Varying a minibinder against the CoxG accessory protein

Target sequence: MKISGVYTLNVPQERAYALLQDPAILAKCMPGCEGLDRIAENQYAMRMKMVLASISGLFAGKVTIADPNPPTGYRLIVEGSGKIGFMKGDGVLMLSPAGSGATVHFEGDVQVGGTIASVGQRLLDTTSRMLIKRFFTRLAAESAQAGVERVAAD

Starting binder sequence: GPPRPGDLRFPREIFLSNGRRIRIETLVDFETVEVRVRVLEPDVTREEEEDVMEFQFLFKLLFFFEAEH

Computed backbone of the complex, before any changes:
């Protein structure tokens, strides 16, 4: 299953690059994410709390950031598996300047198996475009706050 | 809870680890980027609910990957 997209951020390219790979920022931008814990060079366990009715559970996905080329791009691999299915996404993110901000271009492939494979490509494409827009809106909001706090820490 | 204008919902059948086929409804809230799952069967066990949480988890990882891209 292939995906692609182009988005413009109101954040300079080097800043956008740093934010997109920052585990603390990524955790804040994903609902239900408890955090990303480093488990190896360029690999993180993404801990997520799932809630269904009155019960909850903790799950972990694996996030790999490969082929870094700051501030231009990197490869992202996201994996999860369990008793009833699996997913693996493998894609490339590329940044370029756009006025005082940046354009983010991405292309990738998603493999799904088990019960999650029932999700149709068309439905994923429609849902993903709206979720991607919301993710970048949250990222831009974190950029404003993180810019004040993190510039001083650099 | 009931869907709001702008929410995307899609009912489907999934297979659990015990081989049971059940009906669920996945609800995506476009304002909050929340993915919720509601089980449409009246008599699921705790183990079966845990399988549904795993489905929700995998579904959210899929959206995380696409949101990063």
């Amino acid at each position: 299953m292939k995906i692609s997209g182009v988005y413009t951020l109101n954040v300079p390219q080097e800043r956008a690059y740093a934010l997109l790979q920052d585990p603390a920022i990524l955790a804040k931008c994903m609902p239900g994410c408890e955090g990303l814990d480093r488990i190896a060079e360029n690999q993180y366990a993404m801990r997520m709390k799932m809630v269904l009715a009155s019960i909850s559970g903790l799950f972990a996905g694996k996030v790999t950031i490969a082929d870094p080329n700051p501030p231009t791009g990197y490869r992202l691999i996201v994996e999860g598996s369990g008793k009833i299915g699996f997913m693996k996404g493998d894609g490339v993110l590329m940044l370029s300047p756009a006025g005082s901000g940046a354009t983010v271009h991405f292309e990738g492939d998603v493999q799904v198996g088990g019960t999650i494979a029932s999700v149709g490509q068309r439905l994923l494409d429609t849902t993903s475009r709206m979720l991607i827009k919301r993710f970048f809106t949250r990222l831009a909001a974190e950029s404003a706050q993180a810019g004040v706090e993190r510039v001083a820490a650099d | 809870g009931p869907p709001r204008p702008g929410d995307l919902r899609f009912p489907r059948e999934i297979f659990l680890s015990n081989g049971r086929r059940i009906r669920i409804e996945t609800l995506v809230d476009f304002e909050t980027v929340e993915v919720r799952v509601r089980v449409l069967e009246p008599d699921v066990t705790r183990e079966e609910e845990e399988d549904v949480m795993e489905f929700q988890f995998l579904f959210k990882l899929l959206f995380f990957f696409e949101a990063e891209h």

The target was CoxG, an accessory protein of aerobic-type carbon monoxide dehydrogenase from Acidobacteriota, and the binder was a 69-residue miniprotein. The binder's helix lay along a largely nonpolar site formed by the target's strands (including M48, M50, F59, V78 and M87) and helices (including I116, L124, L131 and F135). The binder's strands and loops added contacts around target T115, L123 and T127.

Structures and outcomes alike were computed rather than measured, each effect coming from a comparison of predicted interfaces. Every trial made one or more replacements in the working design, meaning the best binder up to that point, and was judged against it.

Trial 1. V33G removed a side chain on the binder's third strand that had rested against target P31, L131 and R134. The replacement was predicted to be affinity-neutral, and the working design was unchanged. Glycine only grazed those residues and binder F30 left target T127, while binder E49 gained a hydrogen bond to target S54. Either the valine contributed little or the new bond offset its loss.

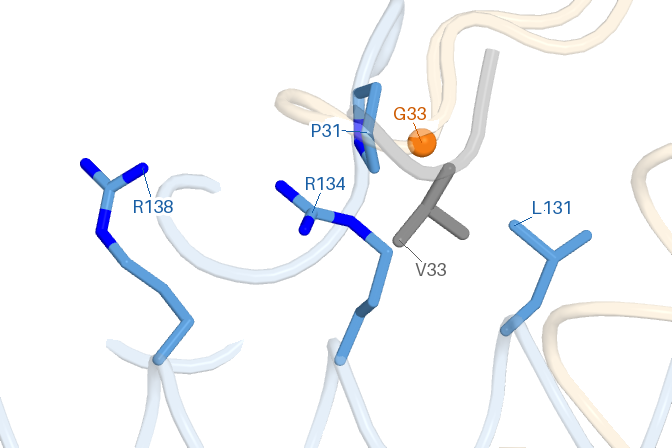
V33G beside target P31, L131, R134 and R138, with the old side chain in gray, the new one in orange and target residues in blue. Each close-up shows one of several predicted models, with close polar atoms joined by dashes; the discussion ignores those that don't recur across predictions.

Trial 2. I14Q put a polar amide on the binder's first strand, where isoleucine had packed against target T115. Introducing it was predicted to lower binding, so I14 stayed. The glutamine could not be placed reliably, leaving no contacts to explain the result. Isoleucine generally favors strands, so a loss of local support was one possibility.

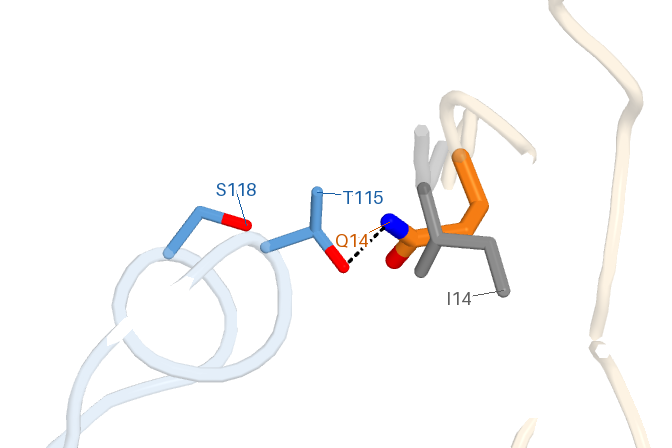
I14Q with target T115 and S118.

Trial 3. E68I replaced a glutamate near the end of the binder's helix that had lain against target L76 and F135. The variant was modelled as a better binder and became the working design. Isoleucine kept both neighbors and also reached target F106, probably suiting this oily patch better than a charge that is costly to strip of water. Elsewhere, binder F10 gained target T126, although the binder lost some packing from V28 and F30 and a hydrogen bond from K60.

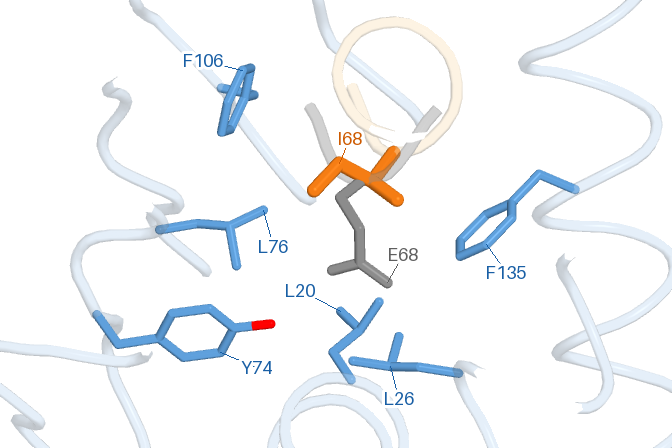
E68I among target L20, L26, Y74, L76, F106 and F135.

Trial 4. F30G+F65L+A67L changed a loop residue and two helix residues. Binder F65 had packed against target I3, V78, F106, V110 and the stretch from G89 to G91. Binder F30 had only brushed target M130, as binder A67 had target I132, F135 and F136. For predicted binding, the combination was strongly detrimental and was dropped. None of the new residues had a dependable modelled position. Losing a broad ring over a glycine-rich strand was a plausible cause, but crowding at position 67 or a looser loop could not be excluded.

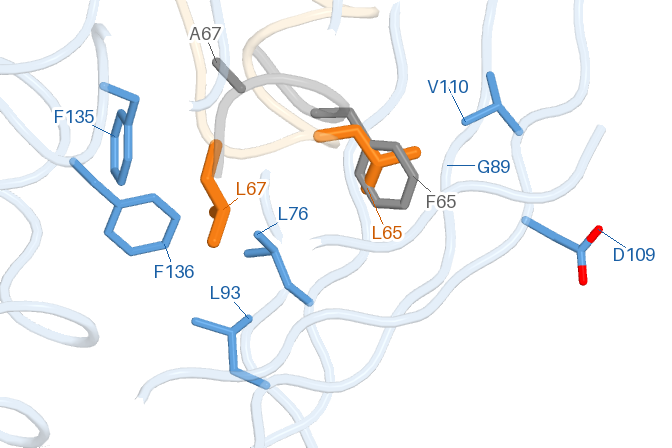
F65L and A67L with target L76, G89, L93, V110, F135 and F136.

Trial 5. M53E brought a charge to a helix position that had contacted target M50, L52, I55, S56 and F59. The modelled interface was plausibly as stable as before, and methionine was retained. Glutamate lay against target M50, V51, L52 and I55 and hydrogen-bonded to the backbone of V51 and L52, while binder K60 bonded to the backbone of target K49. These bonds may have made up for packing lost by binder E49, V52 and Q56.

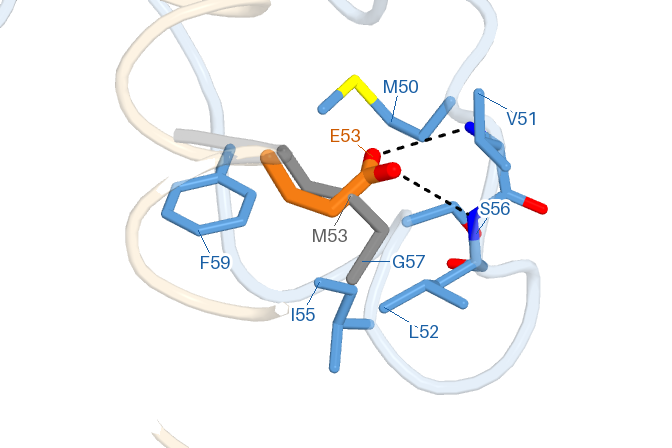
M53E with target M50, V51, L52, I55, S56 and F59.

Trial 6. E47D shortened an acidic side chain early in the binder's helix that had just reached target K83. Binding was expected to stay level with the working design, which kept E47. Aspartate made no lasting target contact, and binder E54 gained a hydrogen bond to the backbone of target G82. The original contact was probably too marginal for its loss to matter.

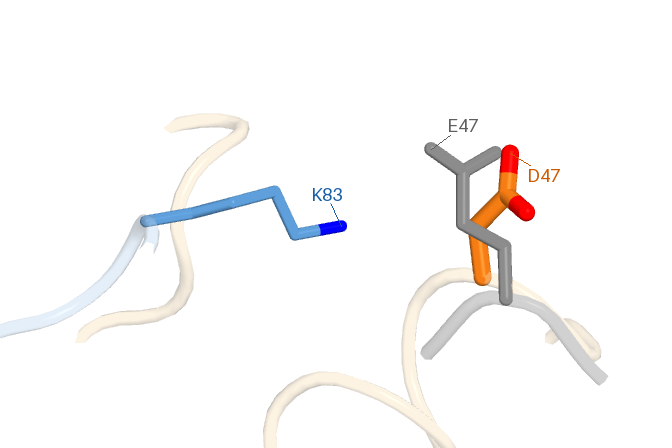
E47D near target K83.

Trial 7. F59L exchanged a ring in the middle of the binder's helix, then resting on target L123, for a smaller branched side chain. The prediction classed it as affinity-enhancing, and it was carried forward. Leucine packed against target I116 instead. Both side chains are nonpolar, so a better match of shape seemed the likeliest reason, though the switch of partners alone did not establish it.

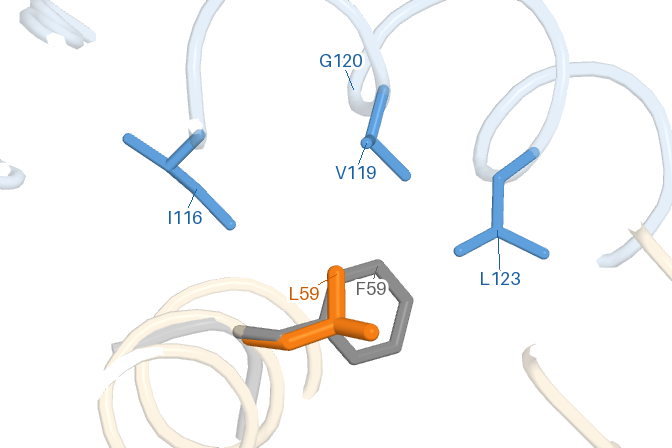
Binder F59L with target I116, V119, G120 and L123.

Trial 8. E66L replaced a helix glutamate that by then lay against target L124 and L131. Introducing it raised computed binding, and it joined the working design. Leucine contacted target I3 and S128. As at binder position 68, the gain probably came from taking a carboxylate out of mostly nonpolar surroundings and supplying a hydrocarbon that is easier to bury.

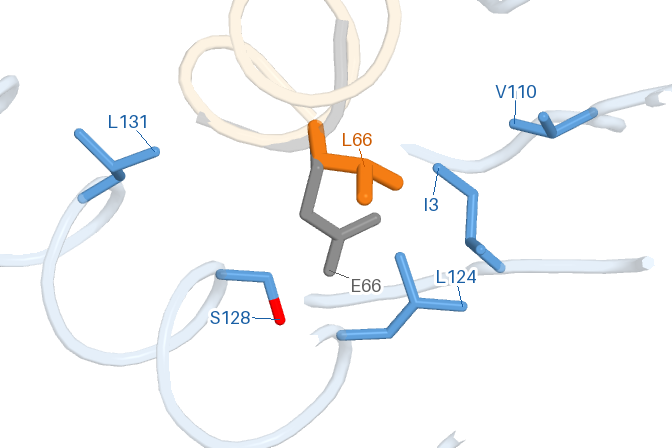
E66L among target I3, V110, L124, S128 and L131.

Trial 9. E13V altered a glutamate on the binder's first strand that had only skimmed target S118. The variant was predicted to be about as good a binder as the working design and was not adopted. Valine also stayed at the fringe of target S118, and binder L59 lost contact with target V119. Removing a charge apparently offered little where there was almost no target surface to cover.

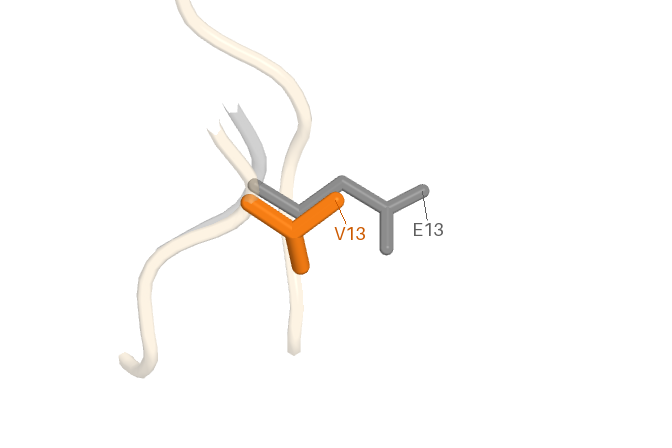
E13V, with no target residue near enough to be drawn.

Trial 10. F63L removed a ring on the binder's helix that had spanned target L123, L124, T127 and L131. For modelled binding, it was detrimental, so the working design stood. Leucine held only target L131. Binder F10 traded target L123 and T126 for V119, binder L8 lost target M130, and binder F30 moved onto target T127 and L131. In this sequence, the smaller side chain seemed to unsettle the packing around it.

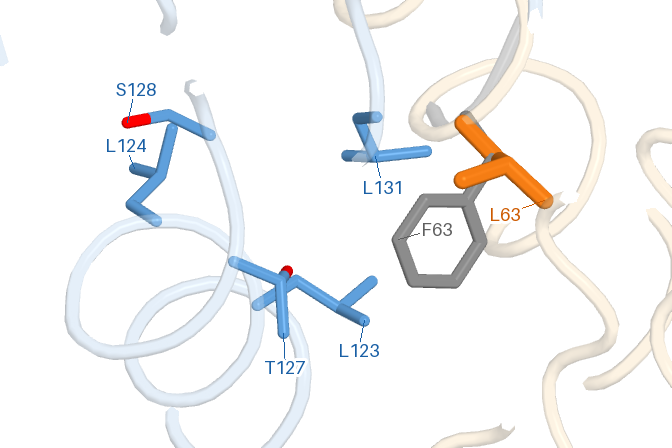
F63L with target L123, L124, T127, S128 and L131.

Trial 11. F30P placed proline in a binder loop where phenylalanine had made glancing contact with target M130. The predicted interface was plausibly just as stable, and the working design did not change. Proline likewise only grazed target M130, while binder L61 picked up target E79. The aromatic ring appeared to add little directly.

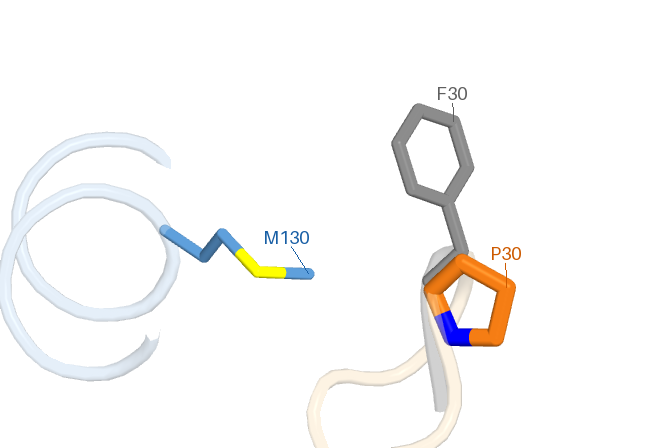
F30P beside target M130.

Trial 12. F15P+F30P+F63L combined the two preceding replacements with a proline on the first strand. Binder F15 had made a backbone hydrogen bond to target T115, binder F30 had brushed target M130, and binder F63 had covered target L123, L124, T127 and L131. Binding was expected to increase relative to the working design, and all three were carried forward. Both prolines preserved the earlier contacts, and leucine now sat on target L124 and T127. Binder V28 gained target M130 and binder E54 gained target F59, while binder I68 lost target L93. The prolines may have restrained the backbone in a way that accommodated leucine, but no single replacement could be credited. A change that was unfavorable alone had become part of a favorable set.

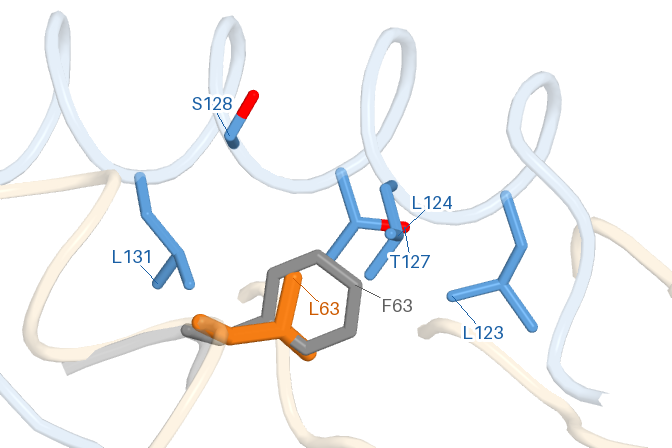
F63L in the combined variant, with target L123, L124, T127, S128 and L131.

Trial 13. L58W enlarged a helix residue that had nestled against target G80, G85, F86 and I116. It was computed to be affinity-reducing, and leucine stayed. Tryptophan kept target G85 and I116 but exchanged G80 and F86 for G82 and I84. Binder F57 and L61 lost target G61 and M48, respectively, suggesting that the bulky ring disturbed the seating of the helix.

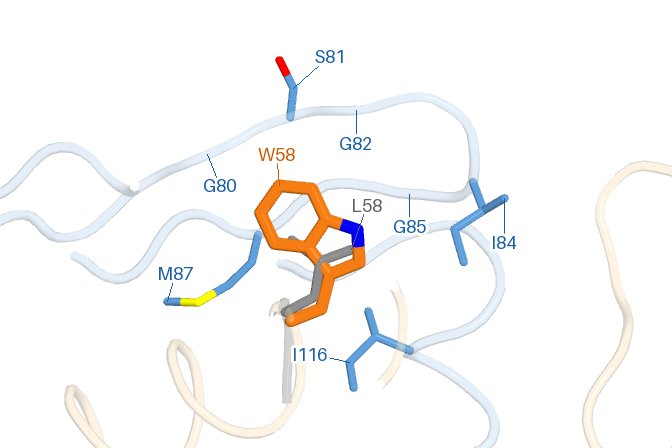
L58W with target G80, G82, I84, G85, M87 and I116.

Trial 14. M53I put a branched side chain where the helix methionine touched target M50, I55, S56, G57 and F59. Introducing it was predicted to leave binding intact, and the working design kept M53. Isoleucine added target V51 and L52 and gave up G57, while binder E54 lost target F59 and binder L66 lost target S128. Together with M53E, this suggested a tolerant position where different contacts were of similar worth.

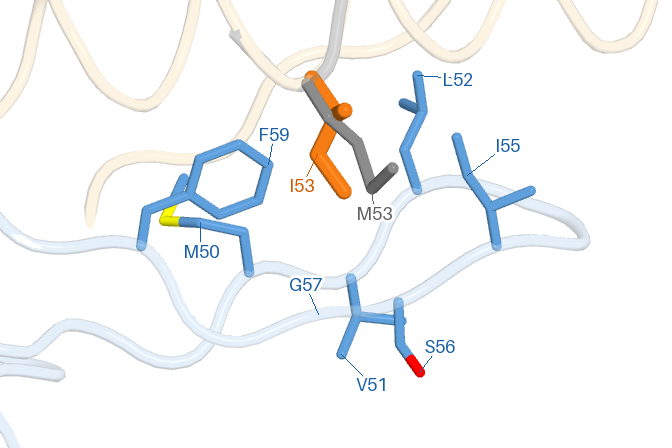
M53I with target M50, V51, L52, I55, S56, G57 and F59.

Trial 15. S17T added a methyl group to a binder loop residue lying against target K83. In the prediction, the variant bound about as well as the working design, and it was set aside. Threonine touched both K83 and I84 of the target, but binder E54 lost its packing against that lysine. The gain and loss may have cancelled.

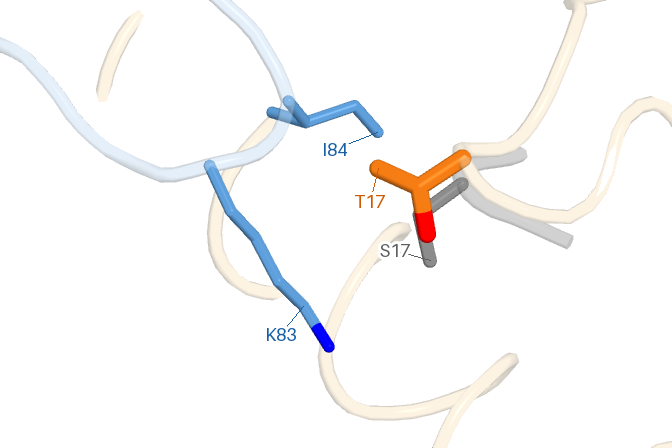
S17T beside target K83 and I84.

Trial 16. V28N+E49L+E50R changed the binder's second strand and helix. V28 had packed against target T127 and M130, binder E49 had met target L52 and I55, and binder E50 had skimmed target I55. For predicted binding, the set was detrimental and was not kept. Asparagine merely grazed target L123, leucine kept the old partners, and arginine lightly touched target I55, S56, G57 and F59. Among other shifts, binder E31 gained a salt bridge to target R138, while binder T26 and K60 lost target L123 and M48, respectively. Lost nonpolar packing at position 28 was a possible cause, though no variant isolated it.

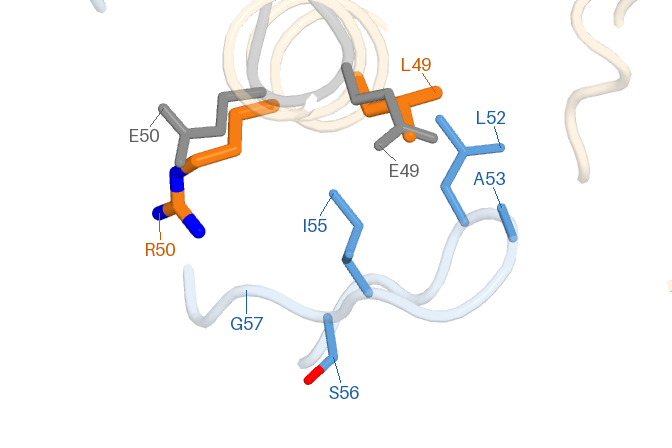
E49L and E50R with target L52, A53, I55, S56 and G57.

The best design overall came from trial 12 and carried F15P+F30P+F59L+F63L+E66L+E68I. It ranked far above the start in predicted binding, and its interface was modelled with confidence.

Final binder sequence: GPPRPGDLRFPREIPLSNGRRIRIETLVDPETVEVRVRVLEPDVTREEEEDVMEFQFLLKLLLFFLAIH

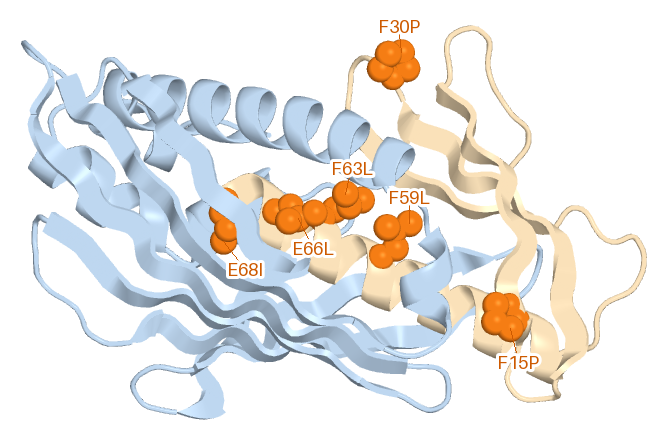
The whole final complex, with the target in pale blue, the binder in pale orange and side chains that differ from the start as orange spheres.

The predictions favored a binder helix with a long nonpolar face. Binder F57, L58, L61, L62, F64 and F65 formed its core, although several were never varied. The clearest gains came from leucine at 66 and isoleucine at 68 in place of glutamates, and from leucine rather than phenylalanine at 59. Position 63 depended on context: leucine was favored only together with prolines at 15 and 30. At the rim, binder E47 and D51 formed salt bridges with target K83, and binder E54 hydrogen-bonded to the backbone of target K83 and I84. Binder positions 13, 17, 33, 47 and 53 tolerated the replacements tried.

The predictions argued against acidic side chains at binder positions 66 and 68, tryptophan at 58 and glutamine in place of I14. Less certainly, since they were changed only in combinations, they also favored keeping the ring of binder F65 and the nonpolar side chain of binder V28.